# Nanobody design against a bacterial superinfection exclusion protein

Target, a bacterial superinfection exclusion protein: MTKKLRIWHVPQVPGERMIVEVPDLASARLVLNTLAQYDLFQLEQNIKPDFANAQGLEVLDPATGEWEDWYDDETGLSFEEYCIEGYLDQPTDSE

Starting nanobody (both chains numbered sequentially): QVQLVESGGGLVQPGRSLRLSCAASGYGIGFAFVAWYRQAPGKQRELVASINYRGRTRYADSVKGRFTISRDNGKNTVYLQMNSLKPEDTAVYYCNVWTPGYWGQGTQVTVSS

This is the structural model for those sequences.
């Protein structure tokens, strides 16, 4: 069963979560980085005076139908740690 | 403008303690994913401690039980309390906010007799 993924983003806490379904972890990282860069762009362009964002990656548990925080099965790392540690930048077998 | 500024580093004897600060400006750090990294000469940068948006913390095995990461939202600052310091803790310590991807300039910690 292919696991379903979504990111959530709050550009200014407290606030509503913006939800984006994503097909894979690389897409999740791109969307989260882009949304955070847009918050920064708005600050730099004087569209808003500051920002305090929050974001994350969730996975659908097919047994419960509930969205839960994503953790890597092997390392137990959160998505933020997984990205910072460079796991998405590691070579594949074809490299 | 977003800035992260580390402070609190220095030269200390083994067994002593230091508290590092990572102060943010232009950005509310209260729900950010914030991590402390360190890099010793000739070694790769390594994760030391992190705190997530819910306040959940994680530590490298080499510092677990000795170091504590915390956040004070009233001061928009993240701390690293480093107890029982060892010579192998000698490094430049950096704070990082994962998204939008800011790093401080680092603060030197030297543990030596």
């Amino acid at each position: 069963m292919t696991k379903k993924l979504r990111i959530w983003h709050v550009p200014q806490v407290p606030g509503e979560r913006m939800i984006v379904e994503v097909p894979d972890l690389a897409s999740a990282r791109l969307v989260l980085n882009t949304l955070a860069q847009y918050d920064l762009f708005q600050l730099e362009q004087n569209i808003k005076p500051d920002f305090a964002n929050a974001q994350g990656l969730e996975v659908l548990d097919p047994a419960t139908g509930e969205w839960e925080d994503w953790y890597d099965d092997e390392t137990g790392l959160s998505f933020e740690e997984y990205c910072i540690e460079g796991y998405l930048d590691q070579p594949t077998d074809s490299e | 403008q977003v800035q992260l500024v580390e402070s609190g580093g220095g030269l200390v004897q083994p067994g002593r303690s230091l508290r590092l600060s990572c102060a943010a400006s232009g950005y509310g750090i209260g729900f950010a994913f914030v991590a402390w990294y360190r890099q010793a000469p000739g070694k790769q940068r390594e994760l030391v401690a992190s705190i997530n948006y819910r306040g959940r913390t994680r530590y490298a095995d080499s510092v677990k039980g000795r170091f504590t990461i915390s956040r004070d939202n009233g001061k928009n600052t993240v701390y690293l309390q480093m107890n029982s310091l060892k010579p192998e803790d000698t490094a430049v310590y950096y704070c990082n906010v994962w998204t939008p991807g800011y790093w401080g300039q680092g603060t030197q910690v030297t543990v030596s007799s």

None of these binders has been made or tested; all structures and binding effects are computed.

## CDR1 and CDR3 at the target's F51 loop and helices

G28S/F31I/T99Y in the binder is predicted to produce looser binding than the starting design. In that design, CDR1's G28 forms a backbone hydrogen bond with target F51, and its F31 lies against target V13 and A54. T99, in CDR3, fits against target N33 and A36 and hydrogen-bonds to Q55. Tyrosine may be too bulky there, but the variant cannot be placed reliably, and no single change can be blamed.

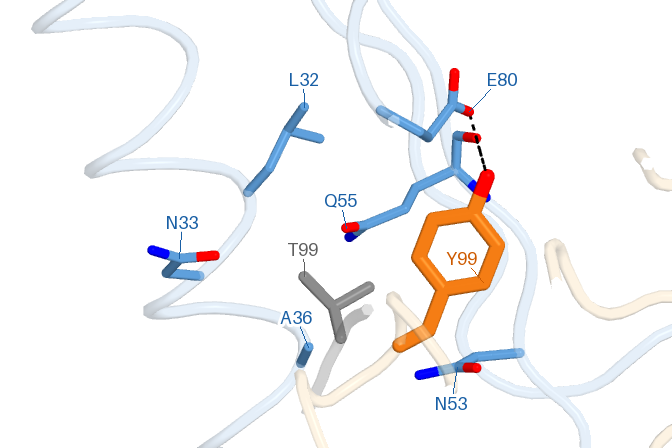
T99Y near target N33, A36 and Q55, with the old side chain gray, the new one orange and target residues blue. These views use one predicted model apiece and draw its polar contacts as dashes; only those that persist from model to model count as bonds in the text.

After G28H/F33E, the predicted affinity is far lower than that of the starting design. Binder F33, in CDR1, rests on E80, E81 and I84 of an acidic target helix. A glutamate would bring negative charge to that surface and give up nonpolar contact with I84. Repulsion is plausible, although the variant has no dependable pose and the histidine may also contribute.

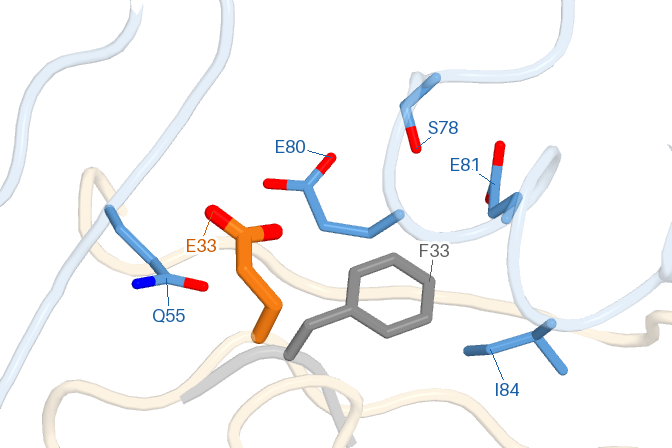
F33E beside target E80, E81 and I84.

Carrying G28F/W98M, the binder is expected to attach less firmly. Its CDR3 residue W98 normally nestles among target L32, F79, E80, C83 and I84, a largely nonpolar site suited to a broad ring. Methionine probably fills it less well, while phenylalanine adds bulk beside the F51 loop. The model settles on no clear pose, so either could be responsible.

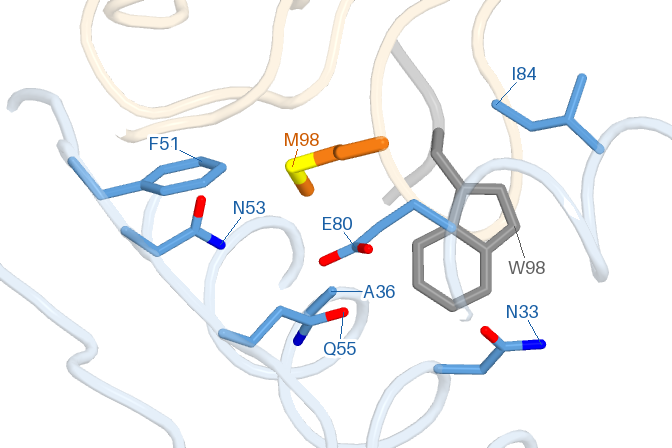
W98M with target A36, Q55, E80 and I84 nearby.

## Binder position 33 and the acidic helix

There is reason to expect that F33N makes binding weaker. This change comes alone, and it leaves the position of the binder uncertain. The small polar asparagine is presumably a poor substitute for a ring that covers target I84 and the carbon stems of E80 and E81.

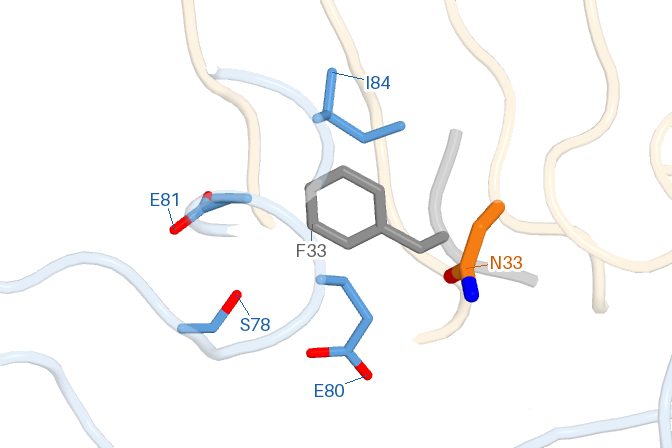
F33N facing target E80, E81 and I84.

According to the prediction, the F33L/T99I variant binds about as well as the starting design, which remains the best so far. Leucine keeps the contacts with target E80, E81 and I84, while isoleucine finds no stable partner. The binder shifts: its V2 reaches target L40 and L43, and its G26 backbone bonds to F51. In exchange, binder S50 and R58 lose their polar links to target E81, and binder Y53 leaves target W8.

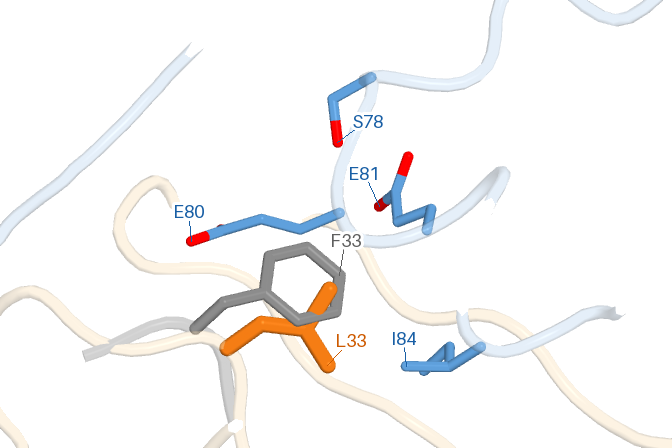
F33L against target E80, E81 and I84.

## CDR3 beside target N53 and Q55

T99I alone is predicted to produce binding roughly equivalent to the starting design, and is not kept. Isoleucine touches target L32, A36 and Q55 but lacks the hydroxyl that bonded to Q55. Binder W98 loses target L32 and F79, and binder P100 loses F51, so the added nonpolar surface seems to bring no net benefit.

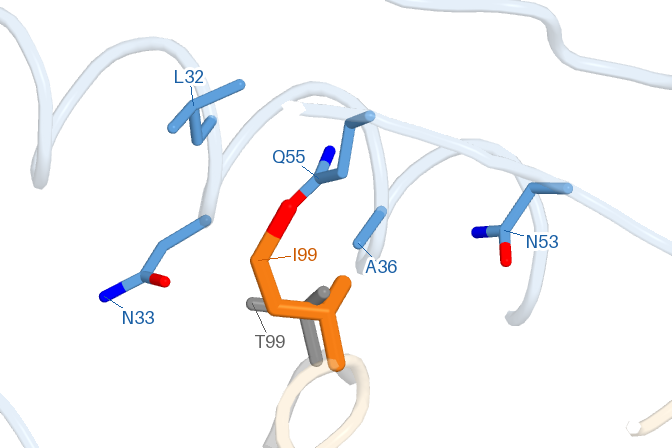
T99I among target L32, A36 and Q55.

After R54Y/T99S, the computed affinity is higher, and this becomes the best design so far. Binder S99 stays against target Q55 and hydrogen-bonds to N53 through both backbone and side chain. Binder W98 trades target L32 and F79 for contact and a hydrogen bond with Q55. In CDR2, Y54 gives up arginine's salt bridge to target D69 and only grazes D69 and W8. The new polar bonds may explain the gain, though neither change is tried alone.

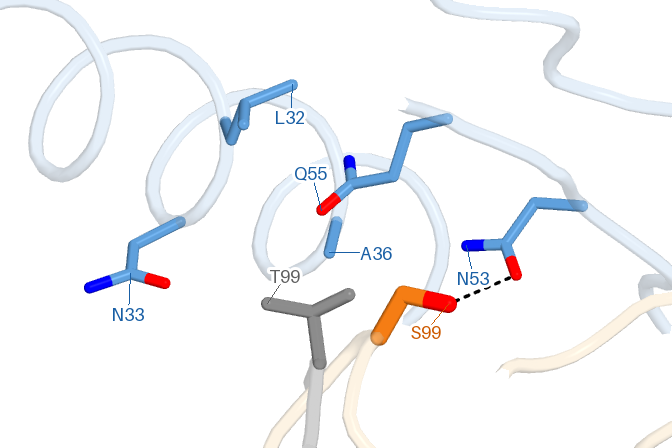
T99S near target N53 and Q55.

## CDR1 and neighboring loops around target F51

Carrying Y27H, the binder is predicted to attach more firmly than the R54Y/T99S design, and the change is kept. Like tyrosine, this CDR1 histidine lies against target F51 and hydrogen-bonds to N53. The only addition is a contact between framework V2 and target L40, suggesting that the smaller ring lets the binder settle closer to that helix.

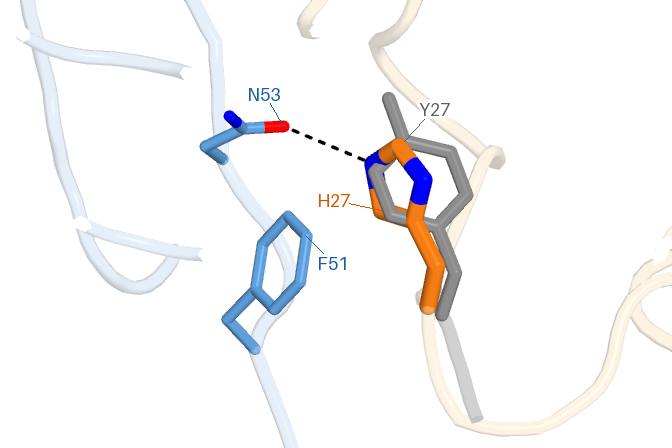
Y27H beside target F51 and N53.

There is reason to expect that G28T/N52T/P100L makes binding much weaker than in the best design so far. Binder T28 touches target A52 but loses the backbone bond to F51, and CDR2 position 52 only brushes the target before and after. In CDR3, proline spans target A36, Q37, L40 and F51, whereas leucine keeps only F51. Binder S99 also loses its backbone bond to N53. These losses apparently outweigh contacts gained by binder R58 with target L77 and binder Y102 with target L40.

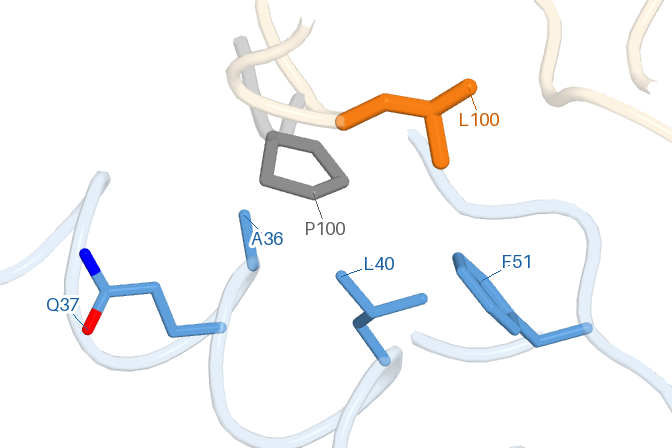
P100L near target A36, Q37, L40 and F51.

According to the prediction, the F33N/P100M variant binds far worse than the best design so far. No trustworthy pose emerges. Asparagine again removes the binder's nonpolar cover from target I84, a change already unfavorable alone. Flexible methionine in place of the proline against target A36, Q37, L40 and F51 may add to the cost.

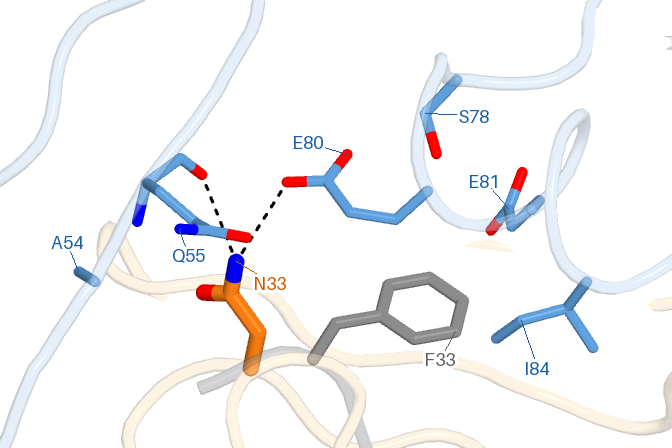
F33N near target E80, E81 and I84.

G28T/F33L in the binder is predicted to produce tighter binding, and both changes are carried forward. This time T28 keeps the backbone bond to target F51 while adding contact with A52, and L33 holds E80, E81 and I84. Binder V2 gains target L43, F31 gains target A54, and framework L47 replaces Y37 against target I84. Binder S50 and Y53 let go of target E81 and W8, respectively. The gain may come from a better overall nonpolar fit.

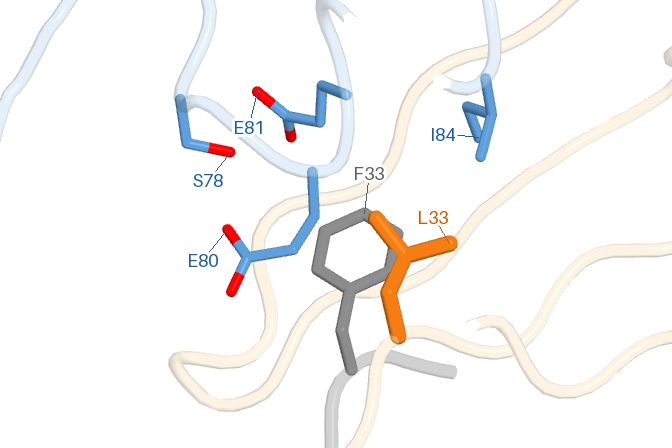
F33L alongside target E80, E81 and I84.

## CDR1 and CDR3 along the A54–Q55 strand

After F31S/S99R, the predicted affinity is far below that of the best design so far. Binder F31 covers target V13, A52 and A54, a nonpolar patch that serine would leave mostly bare. Arginine puts a long, charged chain where S99 sits close to target N53 and Q55. Either could disrupt the fit, and the pose is too uncertain to tell them apart.

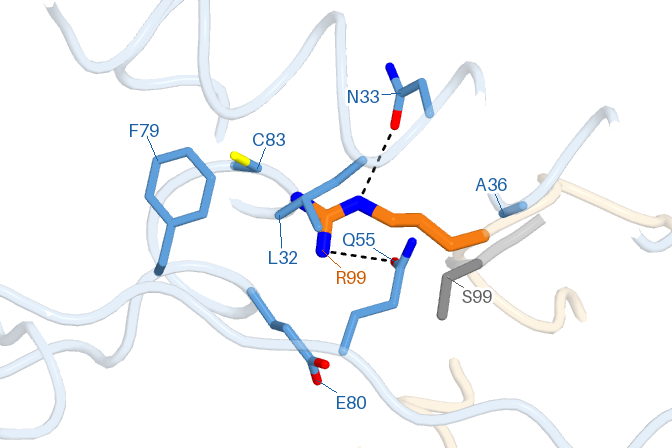
S99R with target L32, N33, A36 and Q55 around it.

Carrying A32K/N52T/P100L, the binder is expected to attach more firmly, making this the best design so far. In CDR1, A32 has no steady partner, but lysine reaches target N53 and Q55 and hydrogen-bonds to both. Binder T52 rests on target E81 in place of asparagine's hydrogen bond, and L100 touches target A36 and F51. Binder S99 gains target N33 and a backbone bond to Q37, and Y102 gains L40. Binder H27 and S99 each lose a bond to target N53, and G26 loses its bond to F51.

N52T/P100L also appeared in a much poorer variant, so lysine is a tempting explanation. The rest of the binder has changed too, however, and lysine's share is not isolated.

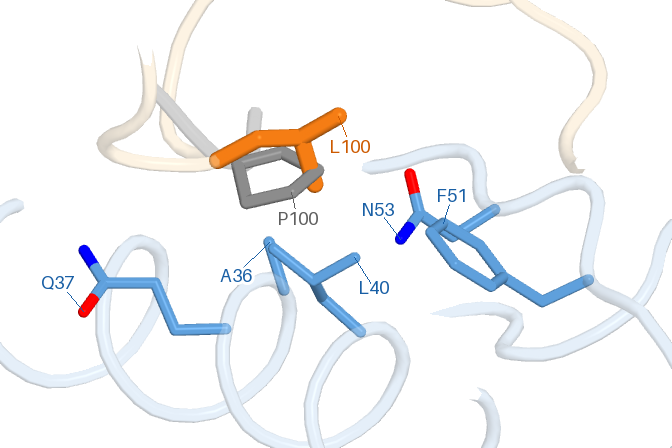
P100L beside target A36, F51 and N53.

## Contacts with the two target helices

There is reason to expect that L33F/Y102L makes binding much weaker than in the best design so far. Binder L33 lies on target E80, E81 and I84, and Y102, in CDR3, on target L40. Phenylalanine served at position 33 in earlier designs, so losing the tyrosine may be the problem, or the ring may no longer suit its altered surroundings. The variant gives no reliable structure to settle this.

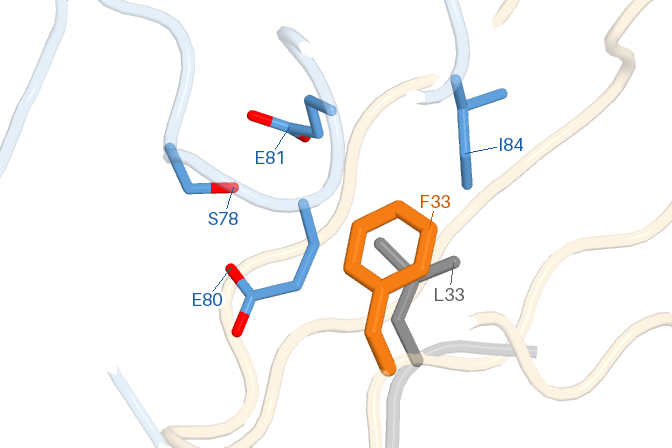
L33F next to target E80, E81 and I84.

According to the prediction, the T28V/L33K/G101V variant binds far worse than the best design so far, and its placement is doubtful. Lysine might seem a match for target E80 and E81, but it replaces a leucine that also covers nonpolar I84. Valine removes binder T28's hydroxyl beside the F51 loop, and may restrict CDR3 where G101 skims target Q37. The three effects cannot be separated.

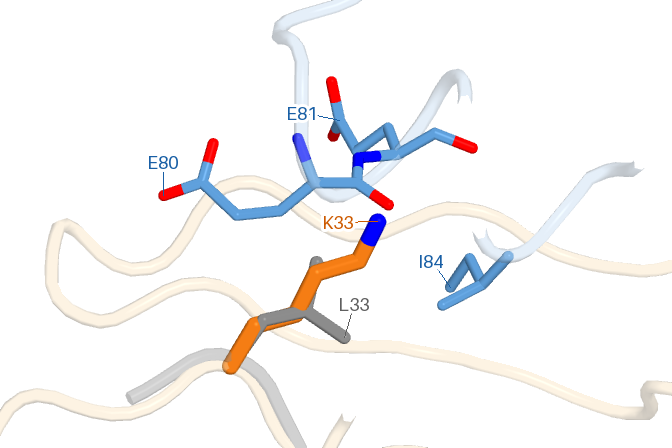
L33K, with the variant laid onto the earlier design's pose, near target E80, E81 and I84.

G26M/F31Y/Y53S in the binder is predicted to produce tighter binding, and all three changes are kept. In CDR1, G26 only grazes target L43 and D50, whereas methionine settles against L43. Binder Y31 keeps the ring contacts with target V13, A52 and A54, and CDR2 position 53 has no lasting contact either way. The nonpolar contact with L43 is the most visible gain, though not a proven cause.

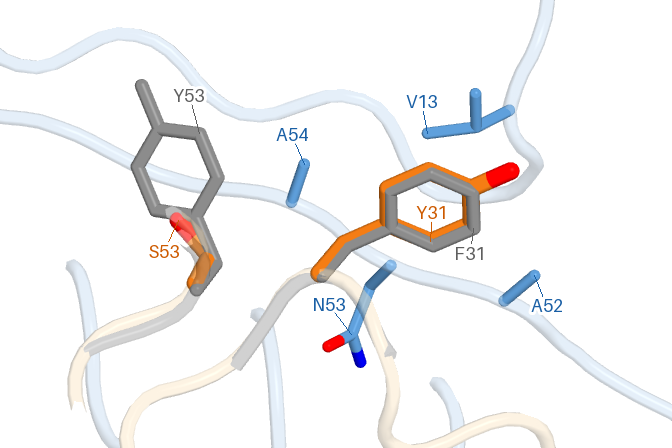
F31Y and Y53S, with target V13, A52, N53 and A54.

After K32T/R56H/L100F, the computed affinity is far lower than that of the best design so far. Binder T32 loses lysine's bonds to target N53 and Q55. In CDR2, R56 has a salt bridge to target E81 and a bond to the G76 backbone, while histidine offers only a hydrogen bond to E81. Binder F100 keeps target F51 but loses A36. In CDR3, W98 leaves target L32 and F79 and S99 leaves N33, and their new bonds to Q55 and N53, respectively, apparently fail to compensate.

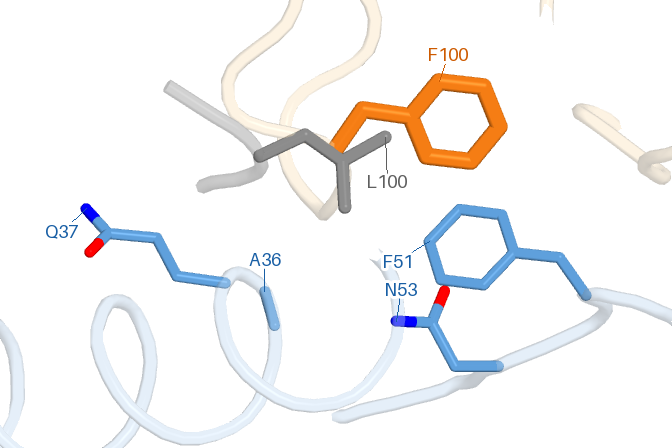
L100F near target A36, Q37, F51 and N53.

## The resulting interface

The best design overall is the one that adds G26M/F31Y/Y53S to R54Y/T99S, Y27H, G28T/F33L and A32K/N52T/P100L. It is predicted to bind far better than the start, with a confidently modelled interface.

Final sequence: QVQLVESGGGLVQPGRSLRLSCAASMHTIGYKLVAWYRQAPGKQRELVASITSYGRTRYADSVKGRFTISRDNGKNTVYLQMNSLKPEDTAVYYCNVWSLGYWGQGTQVTVSS

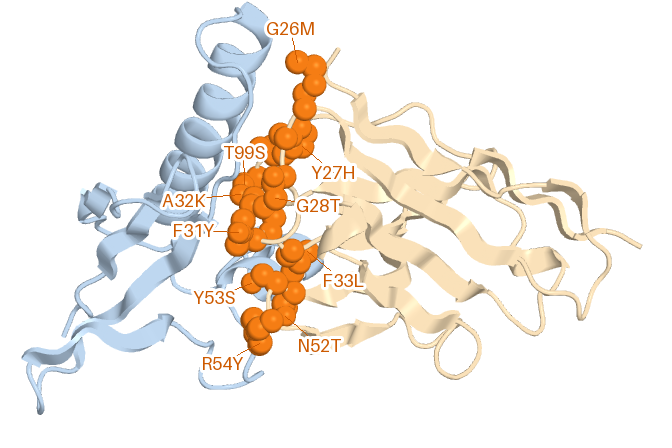
The whole final complex, with the target pale blue, the binder pale orange and side chains that differ from the start as orange spheres.

## What the predictions favor against this target

The predictions favor nonpolar cover for the target's exposed hydrophobic patches. Binder W98 occupies the site formed by target L32, F79, C83 and I84. Binder position 33 takes leucine, or phenylalanine in earlier designs, against target I84. An aromatic ring at binder position 31 covers target V13, A52 and A54, while binder V2, M26 and Y102 share target L40 and L43.

Around the target's F51 loop, the favored binder has H27 and L100 against F51 and a backbone bond from T28. Its K32 reaches target N53 and Q55, with a small serine at 99 also bonding to Q55. On the acidic helix, binder R56 and R58 supply positive charge to target E81 and E85.

The predictions argue against polar or charged residues at binder position 33, even beside the target's glutamates. Variants with tyrosine or arginine at 99, or without the rings at 31, 98 or 102, also fare poorly, though always alongside other changes. Context matters as well, since the same change can appear in both a poorer and a better variant.